# Editing a nanobody against a DUF427 protein

The target was a DUF427 domain-containing protein from Alphaproteobacteria.

Target sequence: MTAQCLDKDIKISPIKGRAHVLFDGAEIASSTKAMQLDEPGSPLRIYFPREDIQPSILEETETRTHCPYKGEAWYCTIKTLTATGTDQVWYYPDPCPLVEPIRDMLAFWGDRIEVRLSEV

Starting nanobody, numbered sequentially rather than by an antibody scheme: QVQLQESGGGLVQAGGSLRLSCAASGNTSIIDYMGWYRQAPGKERELVASIIRDGYTYYADSVKGRFTISRDNAKNTVYLQMNSLKPEDTAVYYCAAGKRPNPDAYYEVDKGYAYWGQGTQVTVSS

The predicted pose of the binder on its target:
Amino acid sequence: MTAQCLDKDIKISPIKGRAHVLFDGAEIASSTKAMQLDEPGSPLRIYFPREDIQPSILEETETRTHCPYKGEAWYCTIKTLTATGTDQVWYYPDPCPLVEPIRDMLAFWGDRIEVRLSEV
Amino acid sequence: QVQLQESGGGLVQAGGSLRLSCAASGNTSIIDYMGWYRQAPGKERELVASIIRDGYTYYADSVKGRFTISRDNAKNTVYLQMNSLKPEDTAVYYCAAGKRPNPDAYYEVDKGYAYWGQGTQVTVSS
């Protein structure tokens, strides 16, 4: 255990309605079970259950990064027939206690990524 | 493209100090991570300290309290102040720089970044 877990006023709650991820203009995820993470000084981040991601487009990578508030992040590359999103997906398989509700859930960021919320 | 140029290495007695500098040139607007790795003979390269543009710093346990990383964003330069040096600190020190994969990434221990300097030798004698 080399990572420290620092405190921060992070708030995690279920989304209301439906969350979507578009990659290169195509929807690759849709979920009513996603969690929203509100972190001071950062934009709202949506975390998706893996089962709500279009299967077979994610490839695990060896990239590892650390967040002092969330833990060690593991990464996937998005691969579709037309585009590749290197390391644009991350998750925390052993998160800091502060963010336990997002364990193993996927976040998306980068070029050609759009995350949308639609209300009921 | 980004080029990194280290300076400040050398020979010093145990207990002494050195200050390393690394200046970035080229397309520096894409740089977010800057940091120092070191590699001793026969060992894998390891992260020593890193700093992101927002000012968060990381230190390896072996150097905490002895080394201080800082950066001057206007000059695209990172510094490593190394105090209380030990023979175990003997290594080639490499400057590294790159772009974070996302805003949650504060440091990366196992792999370096896209851009590397040529390295500067630090030798700490007993």

All structures and binding changes described here were computational predictions, not laboratory measurements.

## 1. D104N and Y107T

The first mutant carried D104N and Y107T in the binder's CDR3 loop, and in silico it greatly underperformed the starting design, which served as the template. Binder D104 had formed a salt bridge with target K70 and hydrogen bonds with target Y47 and Y92. Binder Y107 had rested against target H66, their backbones hydrogen-bonded. The mutant could not be placed reliably on the target, and the effects of its two edits could not be separated.

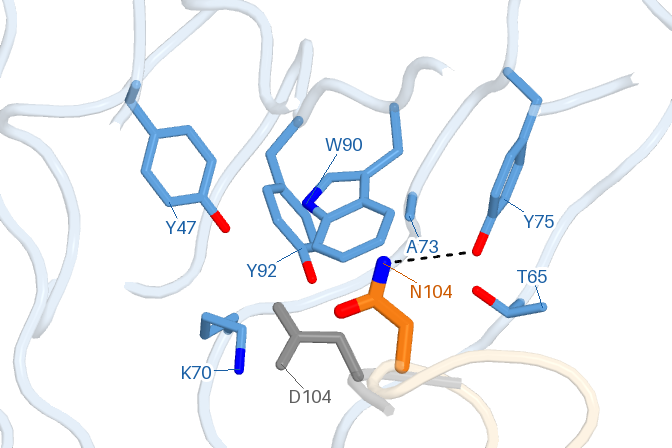
Binder edit D104N, with the old side chain in gray, the new one in orange, and target residues including Y47, K70 and Y92 in blue. These views use one predicted model apiece and draw its polar contacts as dashes; only those that persist from model to model count as bonds in the text.

## 2. D104Q

On its own, D104Q was predicted to be severely damaging. The binder's aspartate had sat near the like-charged target E39, so a neutral amide might have relieved some repulsion, but no dependable binding arrangement emerged. Glutamine is longer and cannot form a salt bridge, which suggested that aspartate's charge, its short reach or both suited this site.

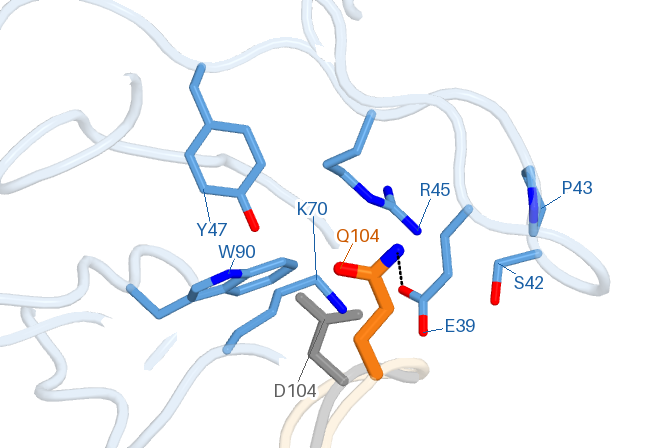
Binder edit D104Q among target E39, R45, Y47 and K70.

## 3. A105E and Y107G

Predicted affinity was much lower with A105E and Y107G together. Binder A105 had leaned on target T65, whereas the glutamate hydrogen-bonded to target Y92 and the backbone of C67. Glycine at binder position 107 kept only a trace of the contact with target H66. The nanobody also shifted, and its D104 gained a salt bridge with target R45. The new polar contacts apparently did not make up for the disruption, though either edit could have been responsible.

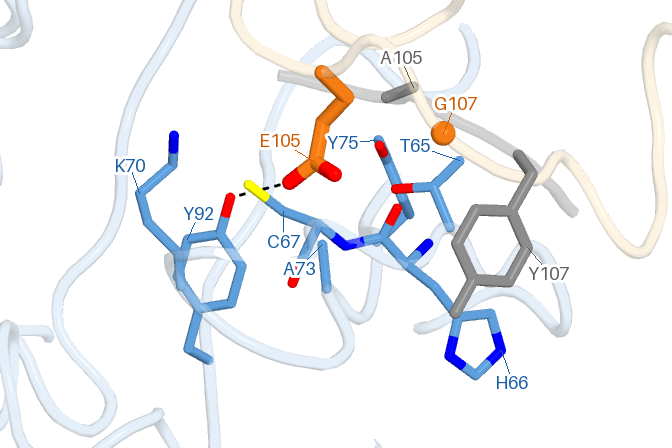
Binder edits A105E and Y107G near target T65, H66, C67 and Y92.

## 4. P103Y

The P103Y mutant underperformed the template by a wide margin in silico. Binder P103 had lain against target W109, but the mutant's placement was too uncertain to assign new contacts. Proline pairs well with aromatic rings and restricts the backbone, so the larger tyrosine may have spoiled the local fit or the shape of the loop.

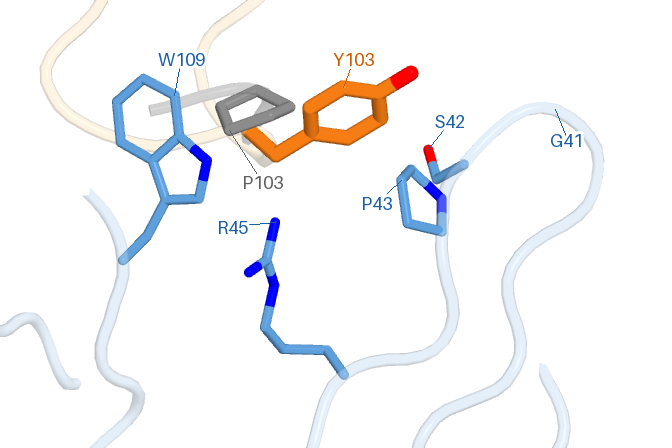
Binder edit P103Y beside target P43, R45 and W109.

## 5. A105E

Tested alone, A105E was predicted to be highly damaging. The glutamate touched target T65 and C67 and hydrogen-bonded to Y92. Again the nanobody moved, gaining some contacts while binder Y56 parted from target P68 and binder N102 from target W109. This edit was therefore sufficient for a large loss, probably because a long, charged side chain could not fit here without displacing the binder.

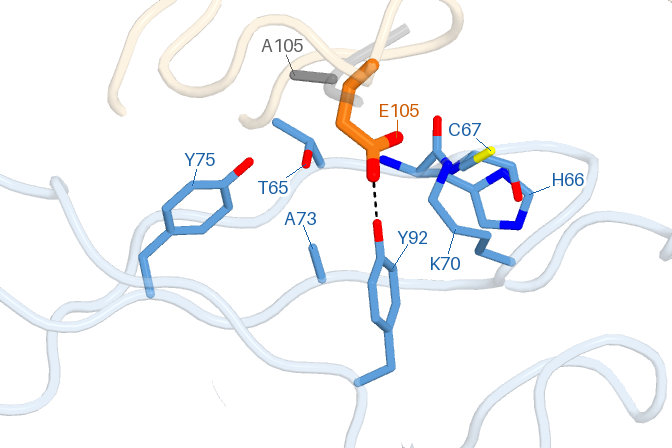
Binder edit A105E with target T65, C67, K70 and Y92.

## 6. E108I and K111S

Combining E108I with K111S was predicted to be advantageous, and this mutant became the template. Binder E108 had only grazed target T63, R64 and T65, whereas isoleucine settled against T65, whose methyl group offers a small nonpolar surface. Binder position 111 stayed peripheral, trading a faint contact with target E62 for one with T63. Between the two edits, binder D110 gained a backbone hydrogen bond with target R64. The pair seemed to seat CDR3 more closely along this target strand, although this mutant could not apportion the credit.

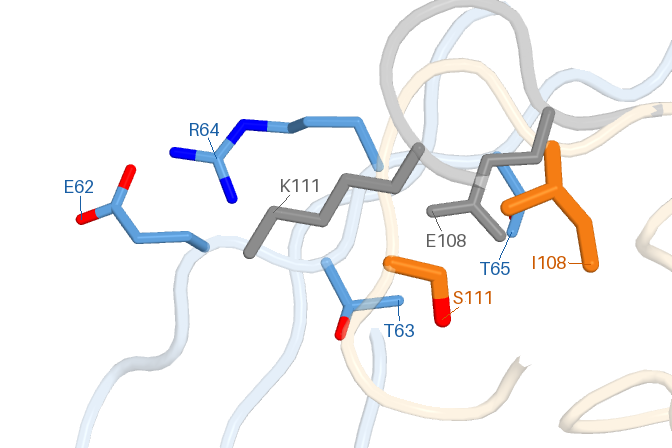
Binder edits E108I and K111S along target E62, T63, R64 and T65.

## 7. D110Y

With D110Y, predicted affinity was higher, and the edit was carried forward. The tyrosine kept the aspartate's backbone hydrogen bond to target R64 and added packing against target E62. Removing a negative charge near that glutamate may have helped, as may the broader surface of an aromatic ring.

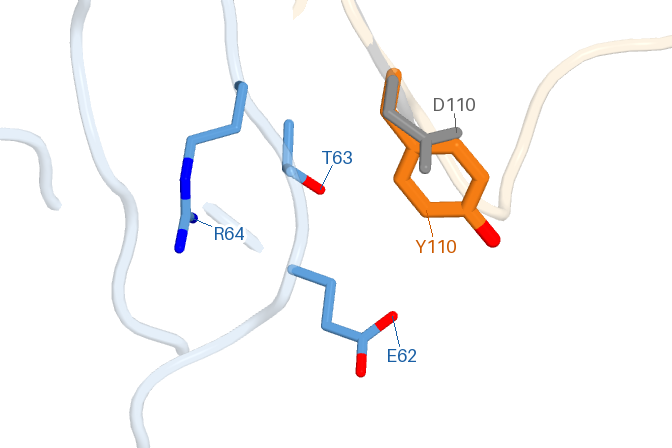
Binder edit D110Y next to target E62, T63 and R64.

## 8. Y106I

Y106I left predicted affinity far lower than the template's. Binder Y106 had spread across target C67, P68 and Y69. Isoleucine reached only P68, although the backbone hydrogen bond to target H66 survived. Elsewhere, binder D104 lost its salt bridge and binder I108 came away from target T65, while binder D61 gained a hydrogen bond to target Q4. The patch appeared to need a broad ring, which a compact hydrophobic side chain could not replace.

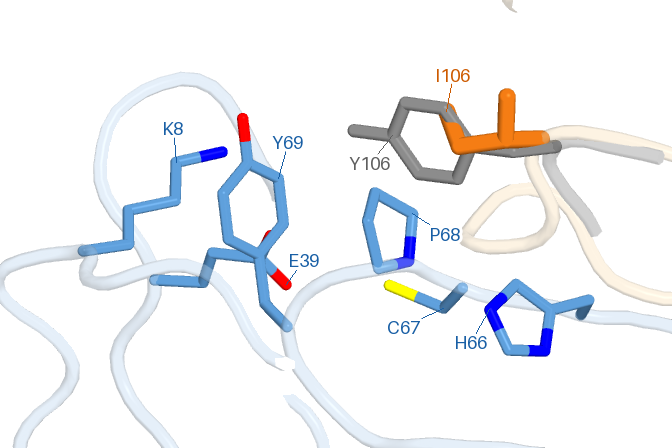
Binder edit Y106I facing target H66, C67, P68 and Y69.

## 9. G112P

The G112P mutant outperformed the template in silico and took its place. Binder G112 had made no consistent contact, whereas proline rested on target T63. Binder Y107 lost one hydrogen bond to target H66 but kept the one between their backbones. Besides adding a small nonpolar contact, replacing flexible glycine with proline may have helped hold the loop in its bound shape.

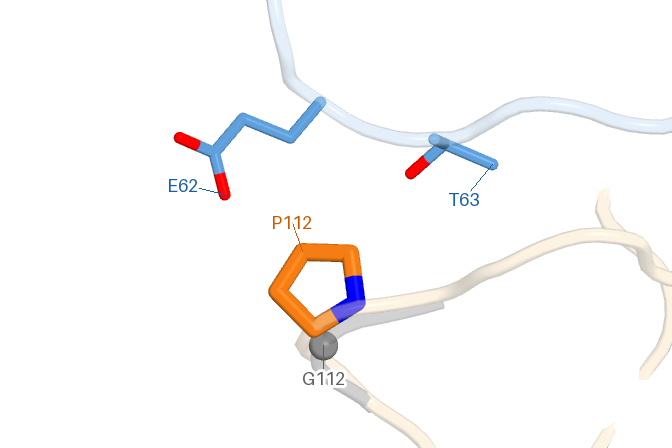
Binder edit G112P alongside target E62 and T63.

## 10. S111K

Restoring the original lysine with S111K was predicted to be damaging. Binder S111 had only brushed target T63, and lysine made fuller contact with it, so the amount of contact did not explain the loss. The reversal did isolate part of the earlier double edit, showing that serine was favored over lysine in this template.

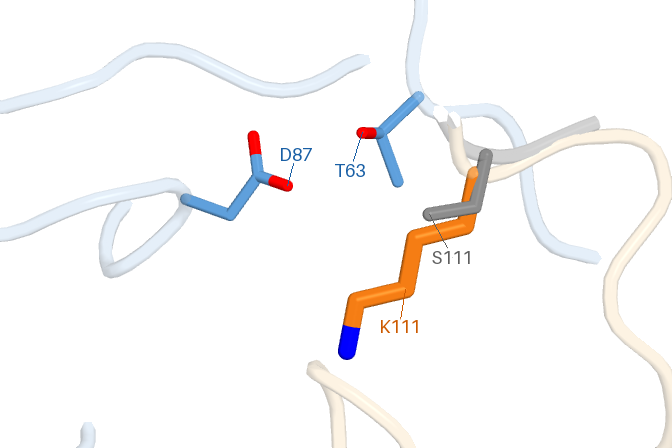
Binder edit S111K near target T63 and D87.

## 11. S111V

At the same position, S111V gave a much lower predicted affinity. Like serine, valine scarcely met target T63, and the differences lay elsewhere. Binder D104 lost its salt bridge with target K70 and binder I108 left target T65, although binder Y113 gained a hydrogen bond to target D87. Taken with the lysine result, this suggested that a small residue at 111 supported the loop's conformation.

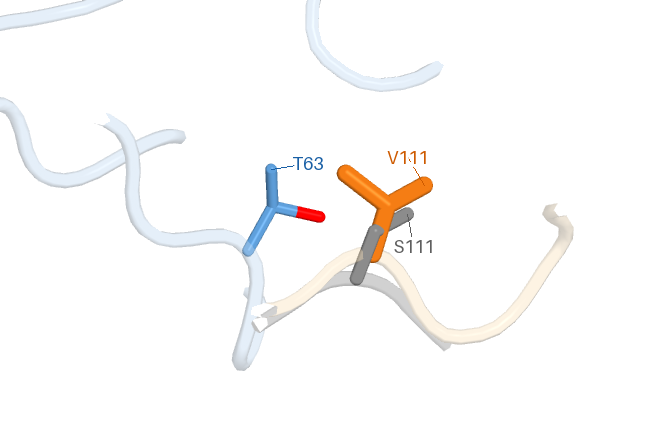
Binder edit S111V beside target T63.

## 12. P101W and Y107H

The mutant carrying P101W and Y107H underperformed heavily in silico. Binder P101 had nestled against target T65 and Y75. Tryptophan instead reached target D87, Q88, G110 and D111 and hydrogen-bonded to the backbone of T86, while binder P103 lost contact with target W109. Histidine at binder position 107 preserved the tyrosine's contacts with target H66. That made P101W the likelier cause, but neither edit was tested alone.

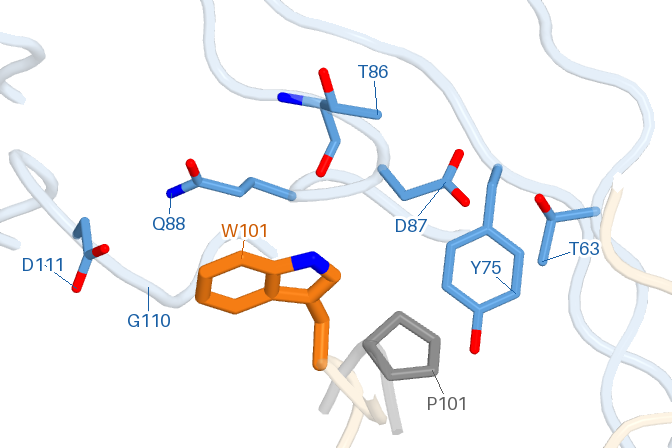
Binder edit P101W with target Y75, T86, D87 and Q88.

## 13. Y110D

Predicted affinity was lower after the reversal Y110D. The backbone hydrogen bond to target R64 remained, but the packing against target E62 disappeared and a negative charge returned near it. This agreed with mutant 7 and showed that the preference for tyrosine persisted with binder P112 in place.

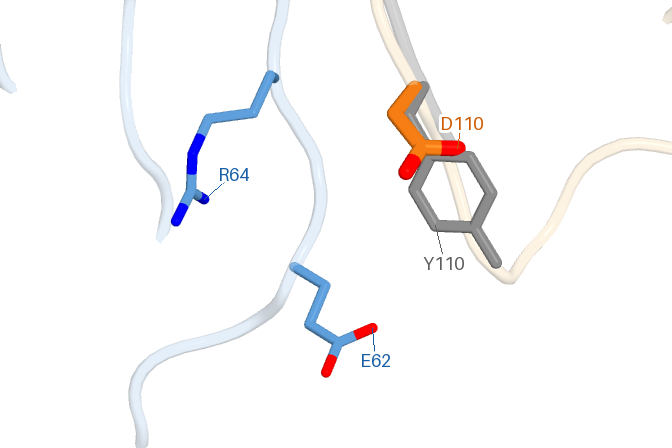
Binder edit Y110D near target E62 and R64.

## 14. A105L

A105L was predicted to be strongly damaging. Leucine touched target T65 just as alanine had, but the neighboring binder D104 no longer paired with target K70 or sat close to target E39. Both glutamate and leucine had now fared poorly at binder position 105, pointing to limited room for a longer side chain, charged or not.

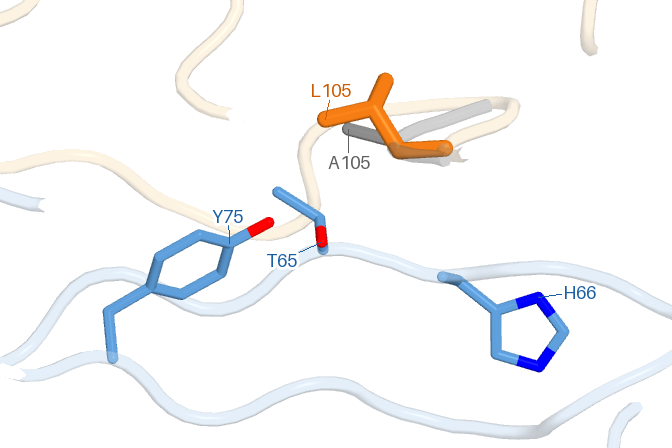
Binder edit A105L among target T65, H66 and Y75.

## 15. Y110W

Y110W was predicted to be tolerated, with no clear gain, so the template kept tyrosine. Tryptophan retained the backbone hydrogen bond to target R64 but lacked the packing against target E62. That packing was thus unlikely to be the whole reason tyrosine had surpassed aspartate. A preference for an uncharged aromatic residue fitted all three variants better.

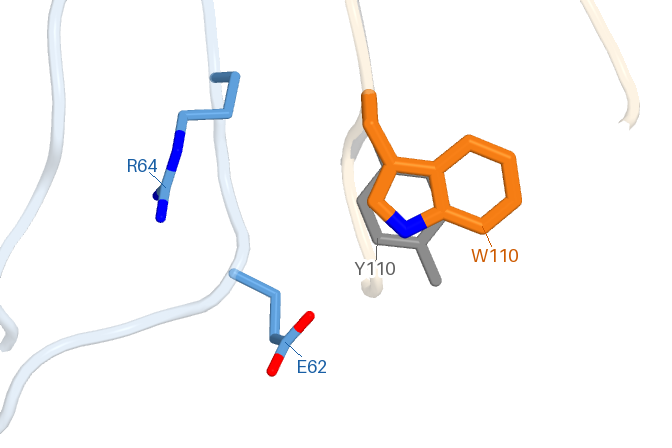
Binder edit Y110W with target E62 and R64.

## 16. A105V

Predicted affinity was essentially unchanged by A105V, and alanine stayed in the template. Valine maintained the contact with target T65. As in the leucine mutant, binder D104 lost both its salt bridge to target K70 and its proximity to target E39, so those changes alone could not explain leucine's large penalty. Valine's shorter reach probably let it fit where leucine and glutamate did not.

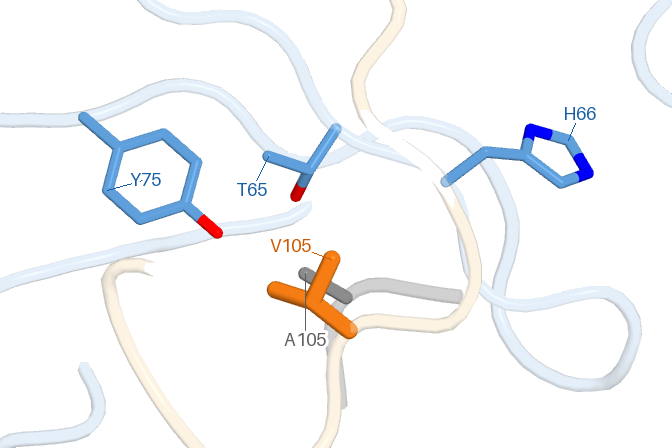
Binder edit A105V next to target T65, H66 and Y75.

## 17. P101Y

The P101Y mutant underperformed the template in silico. Tyrosine gave up the proline's contacts with target T65 and Y75 for target T86 and D87, and binder D104 lost its salt bridge. Both aromatic replacements at binder position 101 had turned toward the same neighboring patch, suggesting that the original site suited a compact residue.

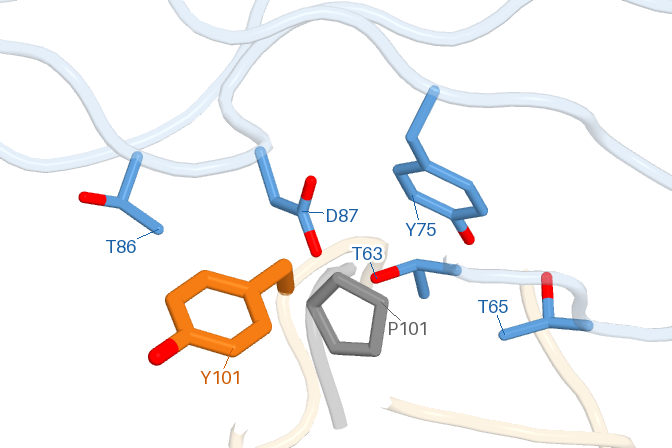
Binder edit P101Y among target T65, Y75, T86 and D87.

## The final design

The best design overall was mutant 9, which carried E108I, D110Y, K111S and G112P. Its predicted affinity was far higher than that of the starting nanobody, and its interface was modelled with confidence.

Final sequence: QVQLQESGGGLVQAGGSLRLSCAASGNTSIIDYMGWYRQAPGKERELVASIIRDGYTYYADSVKGRFTISRDNAKNTVYLQMNSLKPEDTAVYYCAAGKRPNPDAYYIVYSPYAYWGQGTQVTVSS

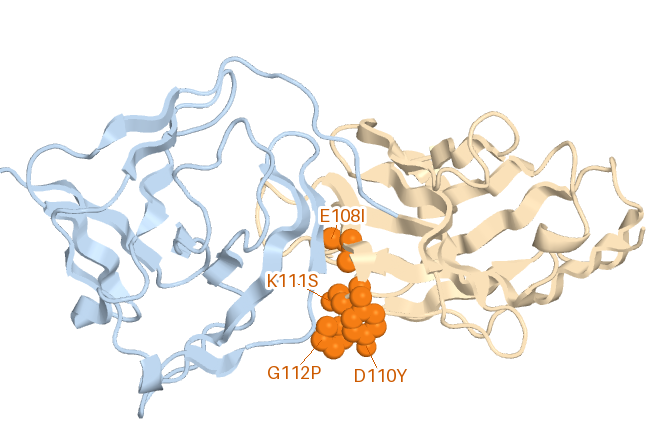
The whole final complex, with the target in pale blue, the binder in pale orange and the side chains that differ from the start as orange spheres.

## What this target wants from a binder

The predictions favored a CDR3 lying along the target strand around R64 to H66. Backbone hydrogen bonds joined binder Y106 and Y107 to target H66, and binder V109 and Y110 to target R64.

From binder position 101 to 107, no tested mutant improved on the original residues. The favored arrangement had compact prolines at 101 and 103, against target T65 and Y75 and against target W109 respectively, with the unedited binder N102 hydrogen-bonding to target Y75. Binder position 104 preferred aspartate near target K70, although the salt bridge itself was not indispensable. Position 105 suited alanine or valine, and 106 a broad tyrosine ring over target C67 to Y69. Binder Y107 was never edited alone, so its side-chain needs remained open.

The predicted gains came from binder positions 108 to 112: a nonpolar isoleucine at 108 against target T65 (introduced only as part of a pair), an uncharged aromatic at 110, a small serine at 111 and a proline at 112 against target T63.

The predictions disfavored bulky aromatics at binder positions 101 and 103, glutamine at 104, longer side chains at 105, isoleucine at 106, aspartate at 110, and lysine or valine at 111. Several such mutants made new contacts and still had lower predicted affinity, so an added contact was best judged alongside what happened to the rest of the loop.